A glutamate on an exposed helix was the most distinctive residue of this site, with two loops of the starting nanobody gathered around it. The target was the N-terminal methionine N(alpha)-acetyltransferase NatE from Caenorhabditis, and the binder was a 125-residue VHH. Every structure and binding effect described here was inferred by computation, and none was observed experimentally.

Target sequence: MFADLTQIDDFNIGKVKTLNQGIFPVSYSPTFYQECMDNDLCQTIIQHGEAVAIVCLKPEIVGCAKVMYVRSLGVSPLLRESGIGSRLLHFVEMKTREYKLDKIMLHVQVSNQIAIDFYQRRGFVLVETVKNYYRRCLPADAHLMIRRLQ

Starting nanobody: QVQLQESGGGLVQAGGSLRLSCAASGRTFGLDAMGWFRQAPGKEREFVAAIGLFGGITKYVDSVKGRFTISRDNSKNTVYLEMNSLKPEDTAVYYCGAMLHGYYDETSEEGYDYWGQGTQVTVSS

Folding the sequences together gives this model.
């Protein structure tokens, strides 16, 4: 039984930062976290007093395309294969439709085969590899992945 | 590859106002925070103002608080700097910067991936 998605606030932001430091190759800025607070496009799951998931979205126009960009999406390694990742993607799909956007876009580090496989099984297609996307970690390159909504 | 183009600089008397613009073009998806830095002759480039992705979080160097306002229009990929009550000390080349990620402190030039060519602001006494 998993807790529901909830907004990020003063009470849980410290737990969210701890989660992110453990699962992402870089640290997000203080401004990123401030922007996530009280934001319906940014959610976490708190389980047994710990943050176990994060999703943060941005609607964006790229040329003529209207996309939902995934700024952050992650699940605690201890809870992989538990359905939380699919729950997060369902949230992304719902918000993408709510904002009347056509596609979901994200970057994933080229070495992160677990995440790449997860997204590919859920209809994402690799469209580009961006060199030197991450400046302070190796490998520095990221795949740009896109999924169209049905 | 993103190109940034500043505009709106010029010569103005002390106490006057200017509005700088910086338009981003090219591969602009995934751009995050944007900011303004300035460099006076013989000095290092210094932070002026930054604005987060959603426009609600802004930061300013103390010397410009209350006088300068940063804003952004994401539909145009443009950031603005409204400069009021200008002083001769504000004379500098103003550079627009953009971050590709939300990973670095937007008050440090180290965090910016793209820069414009700069626009001159000269404030006469």

Numbering runs sequentially along each chain, without an antibody scheme, which makes that glutamate Glu35. All mutations were in the binder, and each variant was built on and compared with the incumbent, the best design up to then.

## Variant 1: CDR3

Histidine 101 to valine, glycine 111 to glutamate and tyrosine 112 to tryptophan gave far weaker predicted binding than the incumbent, the starting design. His101 had rested against target Tyr133 and hydrogen-bonded to its backbone. Gly111 had made a backbone hydrogen bond to target Arg135, which Tyr112 only grazed. The variant could not be placed reliably, leaving the cause unresolved.

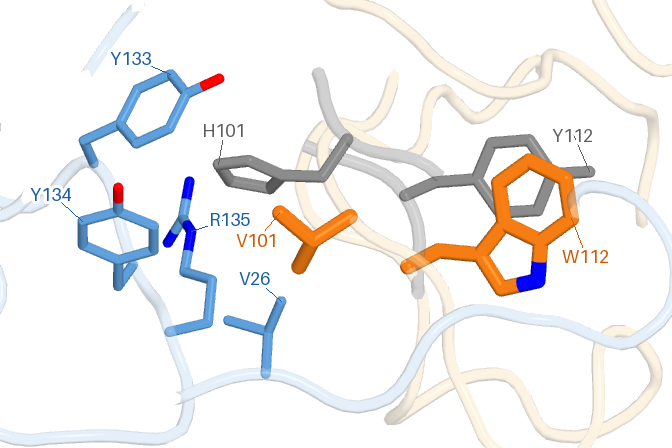
Histidine 101 to valine and tyrosine 112 to tryptophan near target Tyr133, Tyr134 and Arg135, with old side chains gray, new ones orange and target residues blue. Only one of the repeated predictions is pictured each time, with dashes for its possible hydrogen bonds; the discussion ignores those that don't recur across predictions.

## Variant 2: CDR3

Changing leucine 100 to methionine, tyrosine 104 to glutamine and glutamate 110 to aspartate hurt predicted binding. Leu100 had lain against target Tyr133 and Tyr104 against target Arg135 and Arg136, where Glu110 made only slight contact. Glutamine offers those arginines no aromatic face, but without a dependable model that explanation remained a guess.

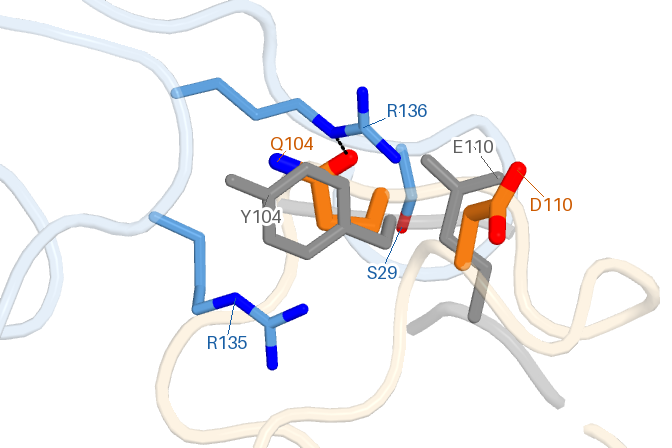
Tyrosine 104 to glutamine and glutamate 110 to aspartate, with target Ser29, Arg135 and Arg136.

## Variant 3: CDR2 and CDR3

With phenylalanine 54 to asparagine, glutamate 106 to aspartate and glycine 111 to isoleucine, the complex was expected to form far less readily. Phe54 had sat among target Glu35, Lys58 and Arg71, and Glu106 had hydrogen-bonded to target Thr31. Both replacements were smaller, while isoleucine added bulk where the backbone met target Arg135. No trustworthy arrangement emerged to separate these effects.

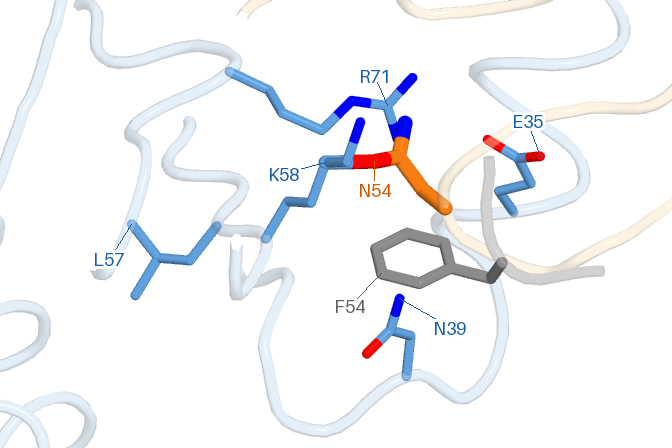
Phenylalanine 54 to asparagine, with target Glu35, Asn39, Lys58 and Arg71.

## Variant 4: CDR1

Modelling indicated that threonine 28 to glycine and phenylalanine 29 to serine weakened the interface. Thr28 had merely brushed target Glu60, whereas Phe29 had covered target Val62, Met105, His107 and Leu144. The new binding geometry was uncertain, but a small polar serine probably could not fill that largely hydrophobic patch.

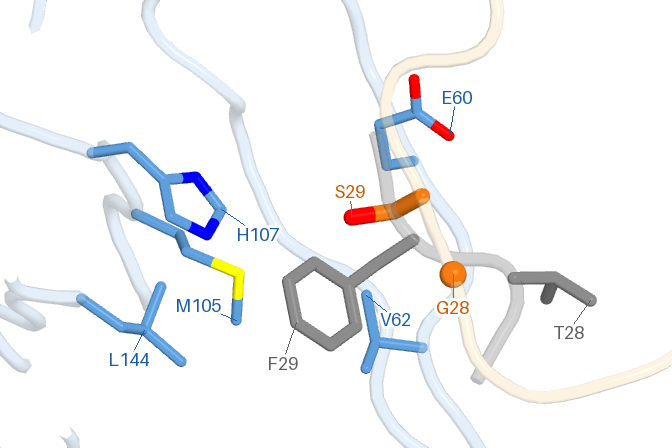
Phenylalanine 29 to serine and threonine 28 to glycine, with target Glu60, Val62, Met105, His107 and Leu144.

## Variant 5: CDR1 and CDR3

Leucine 31 to arginine with glycine 111 to methionine sent predicted affinity sharply down. The original residues had made backbone hydrogen bonds to target Lys58 and Arg135, respectively, and the variant had no credible docked structure. Arginine may have been repelled by the lysine, or position 111 may have lacked room for a side chain.

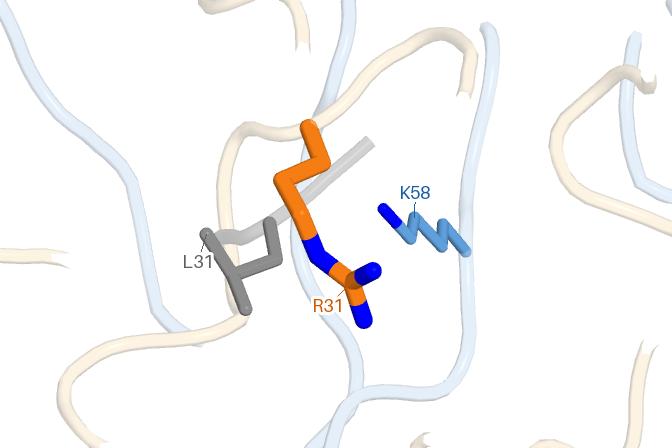
Leucine 31 to arginine beside target Lys58.

## Variant 6: CDR2 and CDR3

Leucine 53 to proline, tyrosine 103 to histidine and tyrosine 104 to histidine gave much weaker computed binding than the incumbent. Leu53 had made a backbone hydrogen bond to target Glu35. Tyr103 had nestled against target Val26, Tyr28 and Tyr134, and Tyr104 against Arg135 and Arg136. Proline lacks an amide hydrogen and might have distorted CDR2, though the complex was too uncertain to show this.

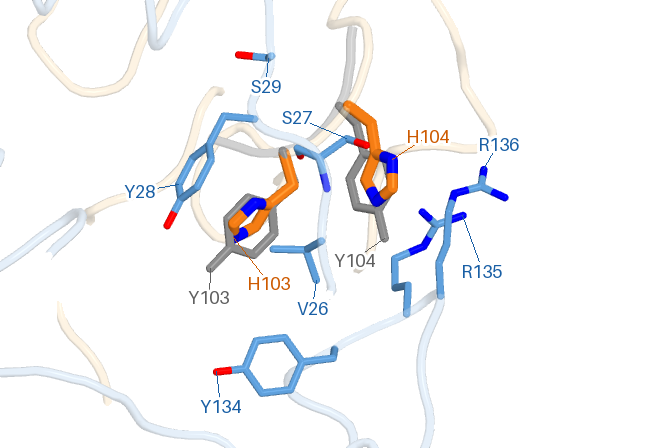
Tyrosines 103 and 104 to histidine, with target Val26, Tyr28, Tyr134, Arg135 and Arg136.

## Variant 7: CDR1 and CDR3

Changing arginine 27 to glutamine, tyrosine 103 to threonine and tyrosine 104 to glutamate was neutral for predicted binding, so the incumbent stayed. Gln27 replaced a salt bridge to target Glu128 with a hydrogen bond and leaned on target Val130. Thr103 traded aromatic packing for a main-chain hydrogen bond with target Ser29, and Glu104 only skimmed the loop around that serine. Neither tyrosine seemed indispensable, which cast doubt on their part in the earlier losses.

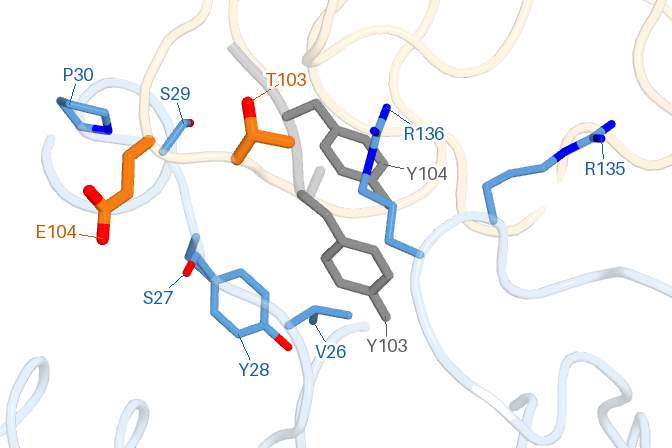
Tyrosine 103 to threonine and tyrosine 104 to glutamate, with target Val26, Tyr28, Ser29, Arg135 and Arg136.

## Variant 8: CDR2 and CDR3

With glycine 52 to serine, glycine 55 to leucine and glycine 102 to asparagine, the complex was expected to form more readily. Gly52 and Gly55 had made little or no contact. Ser52 now hydrogen-bonded to target Glu35, and Leu55 both lay against that glutamate and bonded to it through the backbone. Asn102 kept the backbone bonds to target Ser29 and reached target Phe32.

Binder Phe54 also gained target Asn39 and Leu41, and binder Asp32 no longer sat close to the like charge of Glu35, although binder Leu53 lost its hold on Glu35 and Lys58. Better partners for the carboxylate plausibly helped, but no mutation was tested alone. All three were carried forward in the new incumbent.

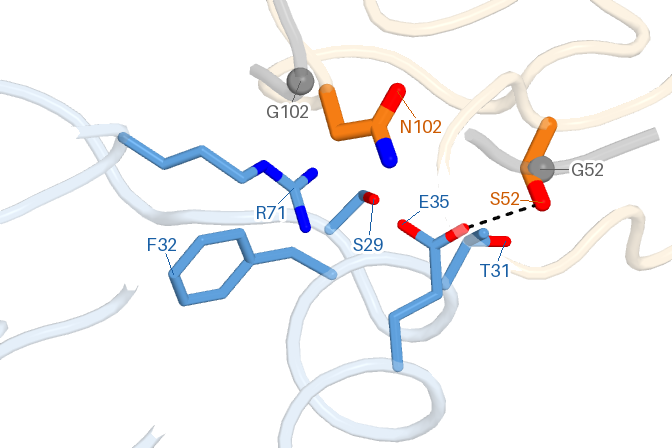
Glycine 102 to asparagine and glycine 52 to serine, with target Ser29, Thr31, Phe32 and Glu35.

## Variant 9: CDR1 and CDR2

Modelling indicated that aspartate 32 to tyrosine and glycine 56 to aspartate greatly weakened the interface. Asp32 had formed salt bridges with target Lys58 and Arg71, and Gly56 had lain at the edge of target Glu35. No reliable structure resulted. Losing the ion pairs and placing an acid near Glu35 were both plausible causes.

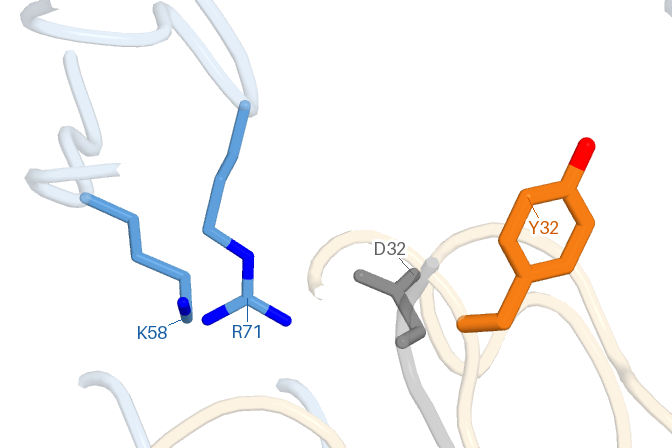
Aspartate 32 to tyrosine, with target Lys58 and Arg71.

## Variant 10: CDR2

Phenylalanine 54 to tyrosine with leucine 55 to asparagine brought predicted affinity down. Tyr54 stayed against target Glu35, Lys58 and Arg71 and hydrogen-bonded to target Asn39 and the backbone of Leu57, but lost contact with Leu41. Both mutated positions lost their backbone bonds to Glu35, and Asn55 and binder Ile57 no longer pressed against it. The new polar contacts apparently did not make up for a looser grip on the glutamate.

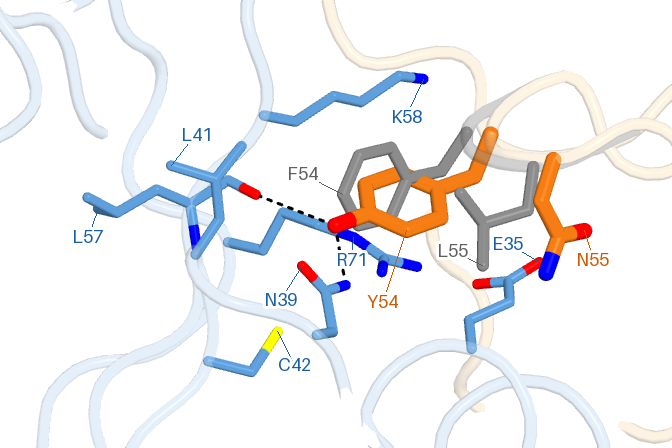
Phenylalanine 54 to tyrosine and leucine 55 to asparagine, with target Glu35, Asn39, Leu41, Leu57, Lys58 and Arg71.

## Variant 11: CDR2 and CDR3

Serine 52 to glutamate, isoleucine 57 to leucine and leucine 100 to isoleucine gave far weaker predicted binding than the incumbent. Ser52 had hydrogen-bonded to target Glu35, Ile57 had rested on target Gln34 and Glu35, and Leu100 on target Tyr133. The variant found no convincing placement. Repulsion between Glu52 and Glu35 was the likeliest explanation, since the other mutations were conservative.

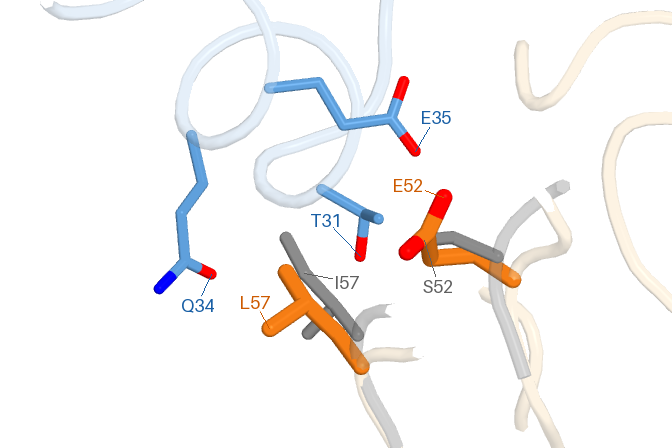
Serine 52 to glutamate and isoleucine 57 to leucine, with target Thr31, Gln34 and Glu35.

## Variant 12: CDR1 and CDR3

Changing arginine 27 to serine and leucine 100 to methionine was neutral for computed binding, and neither was kept. Ser27 lost the salt bridge to target Glu128, and Met100 hardly reached target Tyr133. Binder Asn102 gained contacts with target Ser29 and Thr31, perhaps compensating. As in variant 7, the salt bridge appeared dispensable.

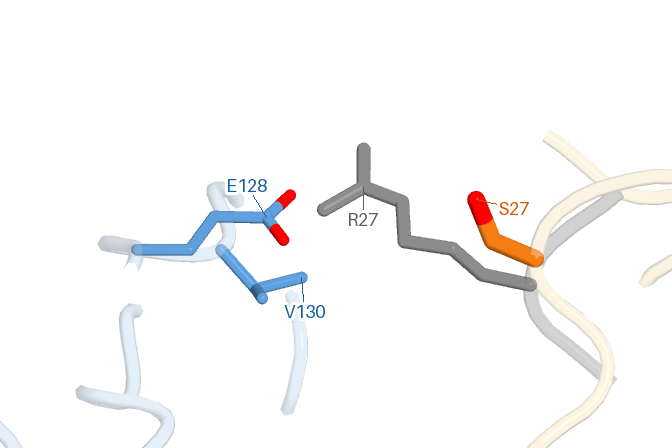
Arginine 27 to serine, with target Glu128 and Val130.

## Variant 13: CDR1

With threonine 28 to arginine and phenylalanine 29 to leucine, the complex was expected to form about as readily, and the incumbent remained. Arg28 stayed peripheral, grazing target Ile61 and Gly63. Leu29 retained target Glu60, Met105 and His107 and exchanged Val62 and Leu144 for Tyr69. Alongside the serine of variant 4, this suggested that hydrophobic bulk mattered more here than aromaticity.

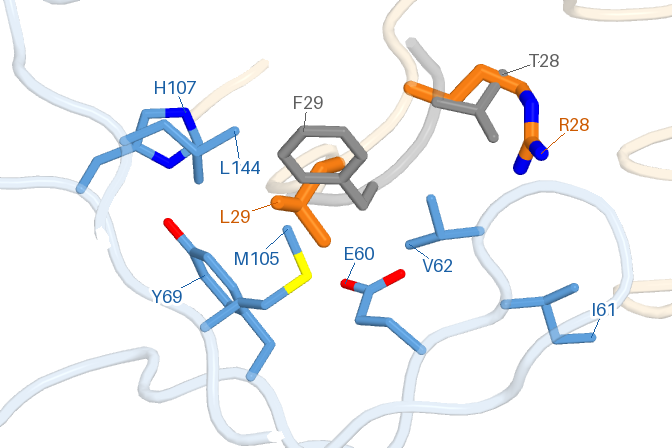
Phenylalanine 29 to leucine and threonine 28 to arginine, with target Glu60, Ile61, Val62, Tyr69, Met105 and His107.

## Variant 14: CDR2 and CDR3

Modelling indicated that leucine 53 to phenylalanine and leucine 100 to isoleucine left the interface about as strong, so neither was adopted. Position 53 made only glancing contact before and after, and Ile100 lay against target Tyr133 as leucine had. This tolerance made Ile100 an unlikely cause of the loss in variant 11.

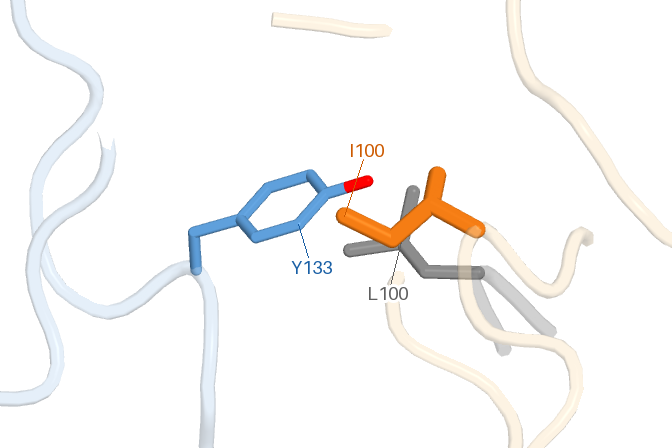
Leucine 100 to isoleucine beside target Tyr133.

## Variant 15: CDR1 and CDR2

Arginine 27 to tyrosine, leucine 31 to aspartate and phenylalanine 54 to glutamate sent predicted affinity steeply down. Arg27 had paired with target Glu128, the Leu31 backbone had bonded to target Lys58, and Phe54 had spanned target Glu35, Asn39, Leu41, Lys58 and Arg71. The altered contacts could not be established. Despite the basic residues nearby, Glu54 may have suffered from lost hydrophobic surface and proximity to Glu35.

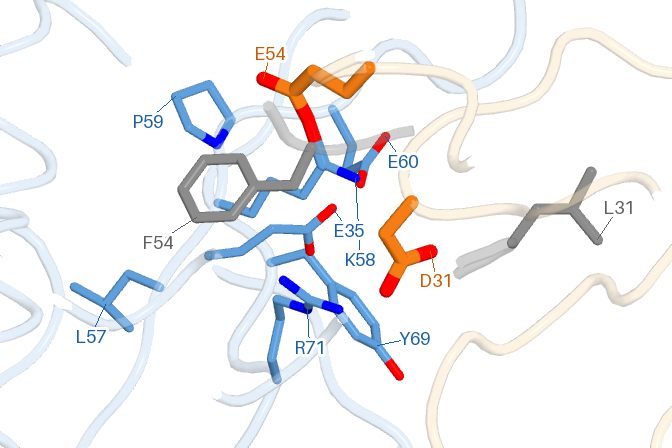
Phenylalanine 54 to glutamate and leucine 31 to aspartate, with target Glu35, Lys58, Glu60 and Arg71.

## Variant 16: CDR1, CDR2 and CDR3

Aspartate 32 to asparagine, phenylalanine 54 to methionine and glutamate 106 to methionine gave predicted binding roughly equivalent to the incumbent and were not retained. Asn32 replaced the salt bridges with a hydrogen bond to target Arg71. Met54 preserved the backbone bond to target Glu35 and the packing against Glu35, Lys58 and Arg71. Met106 lost the hydrogen bond to target Thr31, while new CDR3 contacts with target Tyr28 and Arg135 may have offset the losses.

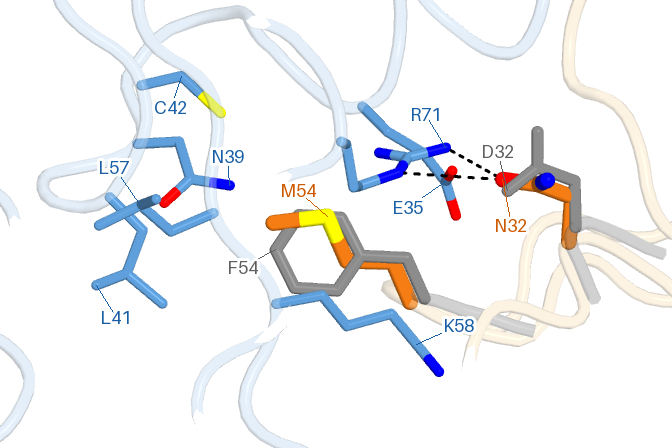
Phenylalanine 54 to methionine and aspartate 32 to asparagine, with target Glu35, Asn39, Leu41, Lys58 and Arg71.

## Variant 17: CDR3

Changing histidine 101 to glycine and serine 108 to glutamate helped predicted binding. His101 had rested against target Tyr133 and Tyr134, whereas Gly101 scarcely met Tyr133, and position 108 had no stable contact in either form. Binder Tyr103 gained Tyr133, and binder Phe29 shifted from target His107 and Leu144 toward Ala65 and Val67. Glycine may have let the loop settle differently, but the direct contacts did not explain the gain. Both mutations were carried forward.

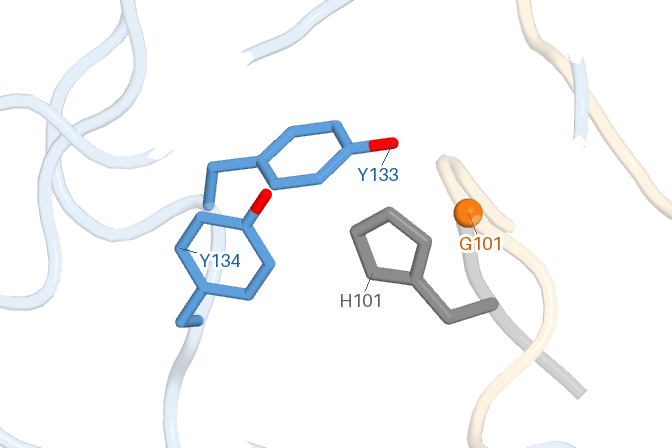
Histidine 101 to glycine, with target Tyr133 and Tyr134.

## The final design

Variant 17 was the best overall, combining Ser52, Leu55 and Asn102 from variant 8 with Gly101 and Glu108. Its predicted binding was far better than that of the start, and its modelled interface carried moderate confidence.

Final nanobody: QVQLQESGGGLVQAGGSLRLSCAASGRTFGLDAMGWFRQAPGKEREFVAAISLFLGITKYVDSVKGRFTISRDNSKNTVYLEMNSLKPEDTAVYYCGAMLGNYYDETEEEGYDYWGQGTQVTVSS

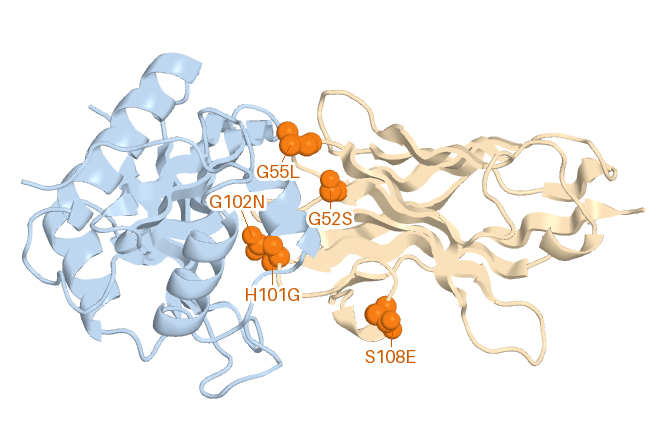
The whole final complex, with the target pale blue, the binder pale orange and side chains that differ from the start as orange spheres.

## What the predictions favored

Around target Glu35, the predictions favored a small hydrogen-bond donor at binder position 52 and hydrophobic side chains at 54, 55 and 57. Phenylalanine or methionine suited 54, which also lay against target Lys58 and Arg71. Binder position 32 accommodated aspartate or asparagine facing Arg71, and position 29 phenylalanine or leucine on the patch around target Met105.

In CDR3, the preferred design had Gly101, Asn102 against target Ser29 and Phe32, and Tyr103 among target Val26, Tyr28, Tyr133 and Tyr134. Binder Gly111 and Asp113 held target Arg135 by a backbone hydrogen bond and a salt bridge. Positions 27, 28, 100, 103, 104 and 106 tolerated some substitution.

The predictions argued against acids at binder positions 52, 54 or 56 near Glu35, a small polar residue at 29, proline at 53, a charge at 31 and any replacement of Gly111. Each of these came with other mutations, so the warnings were inferences from combinations.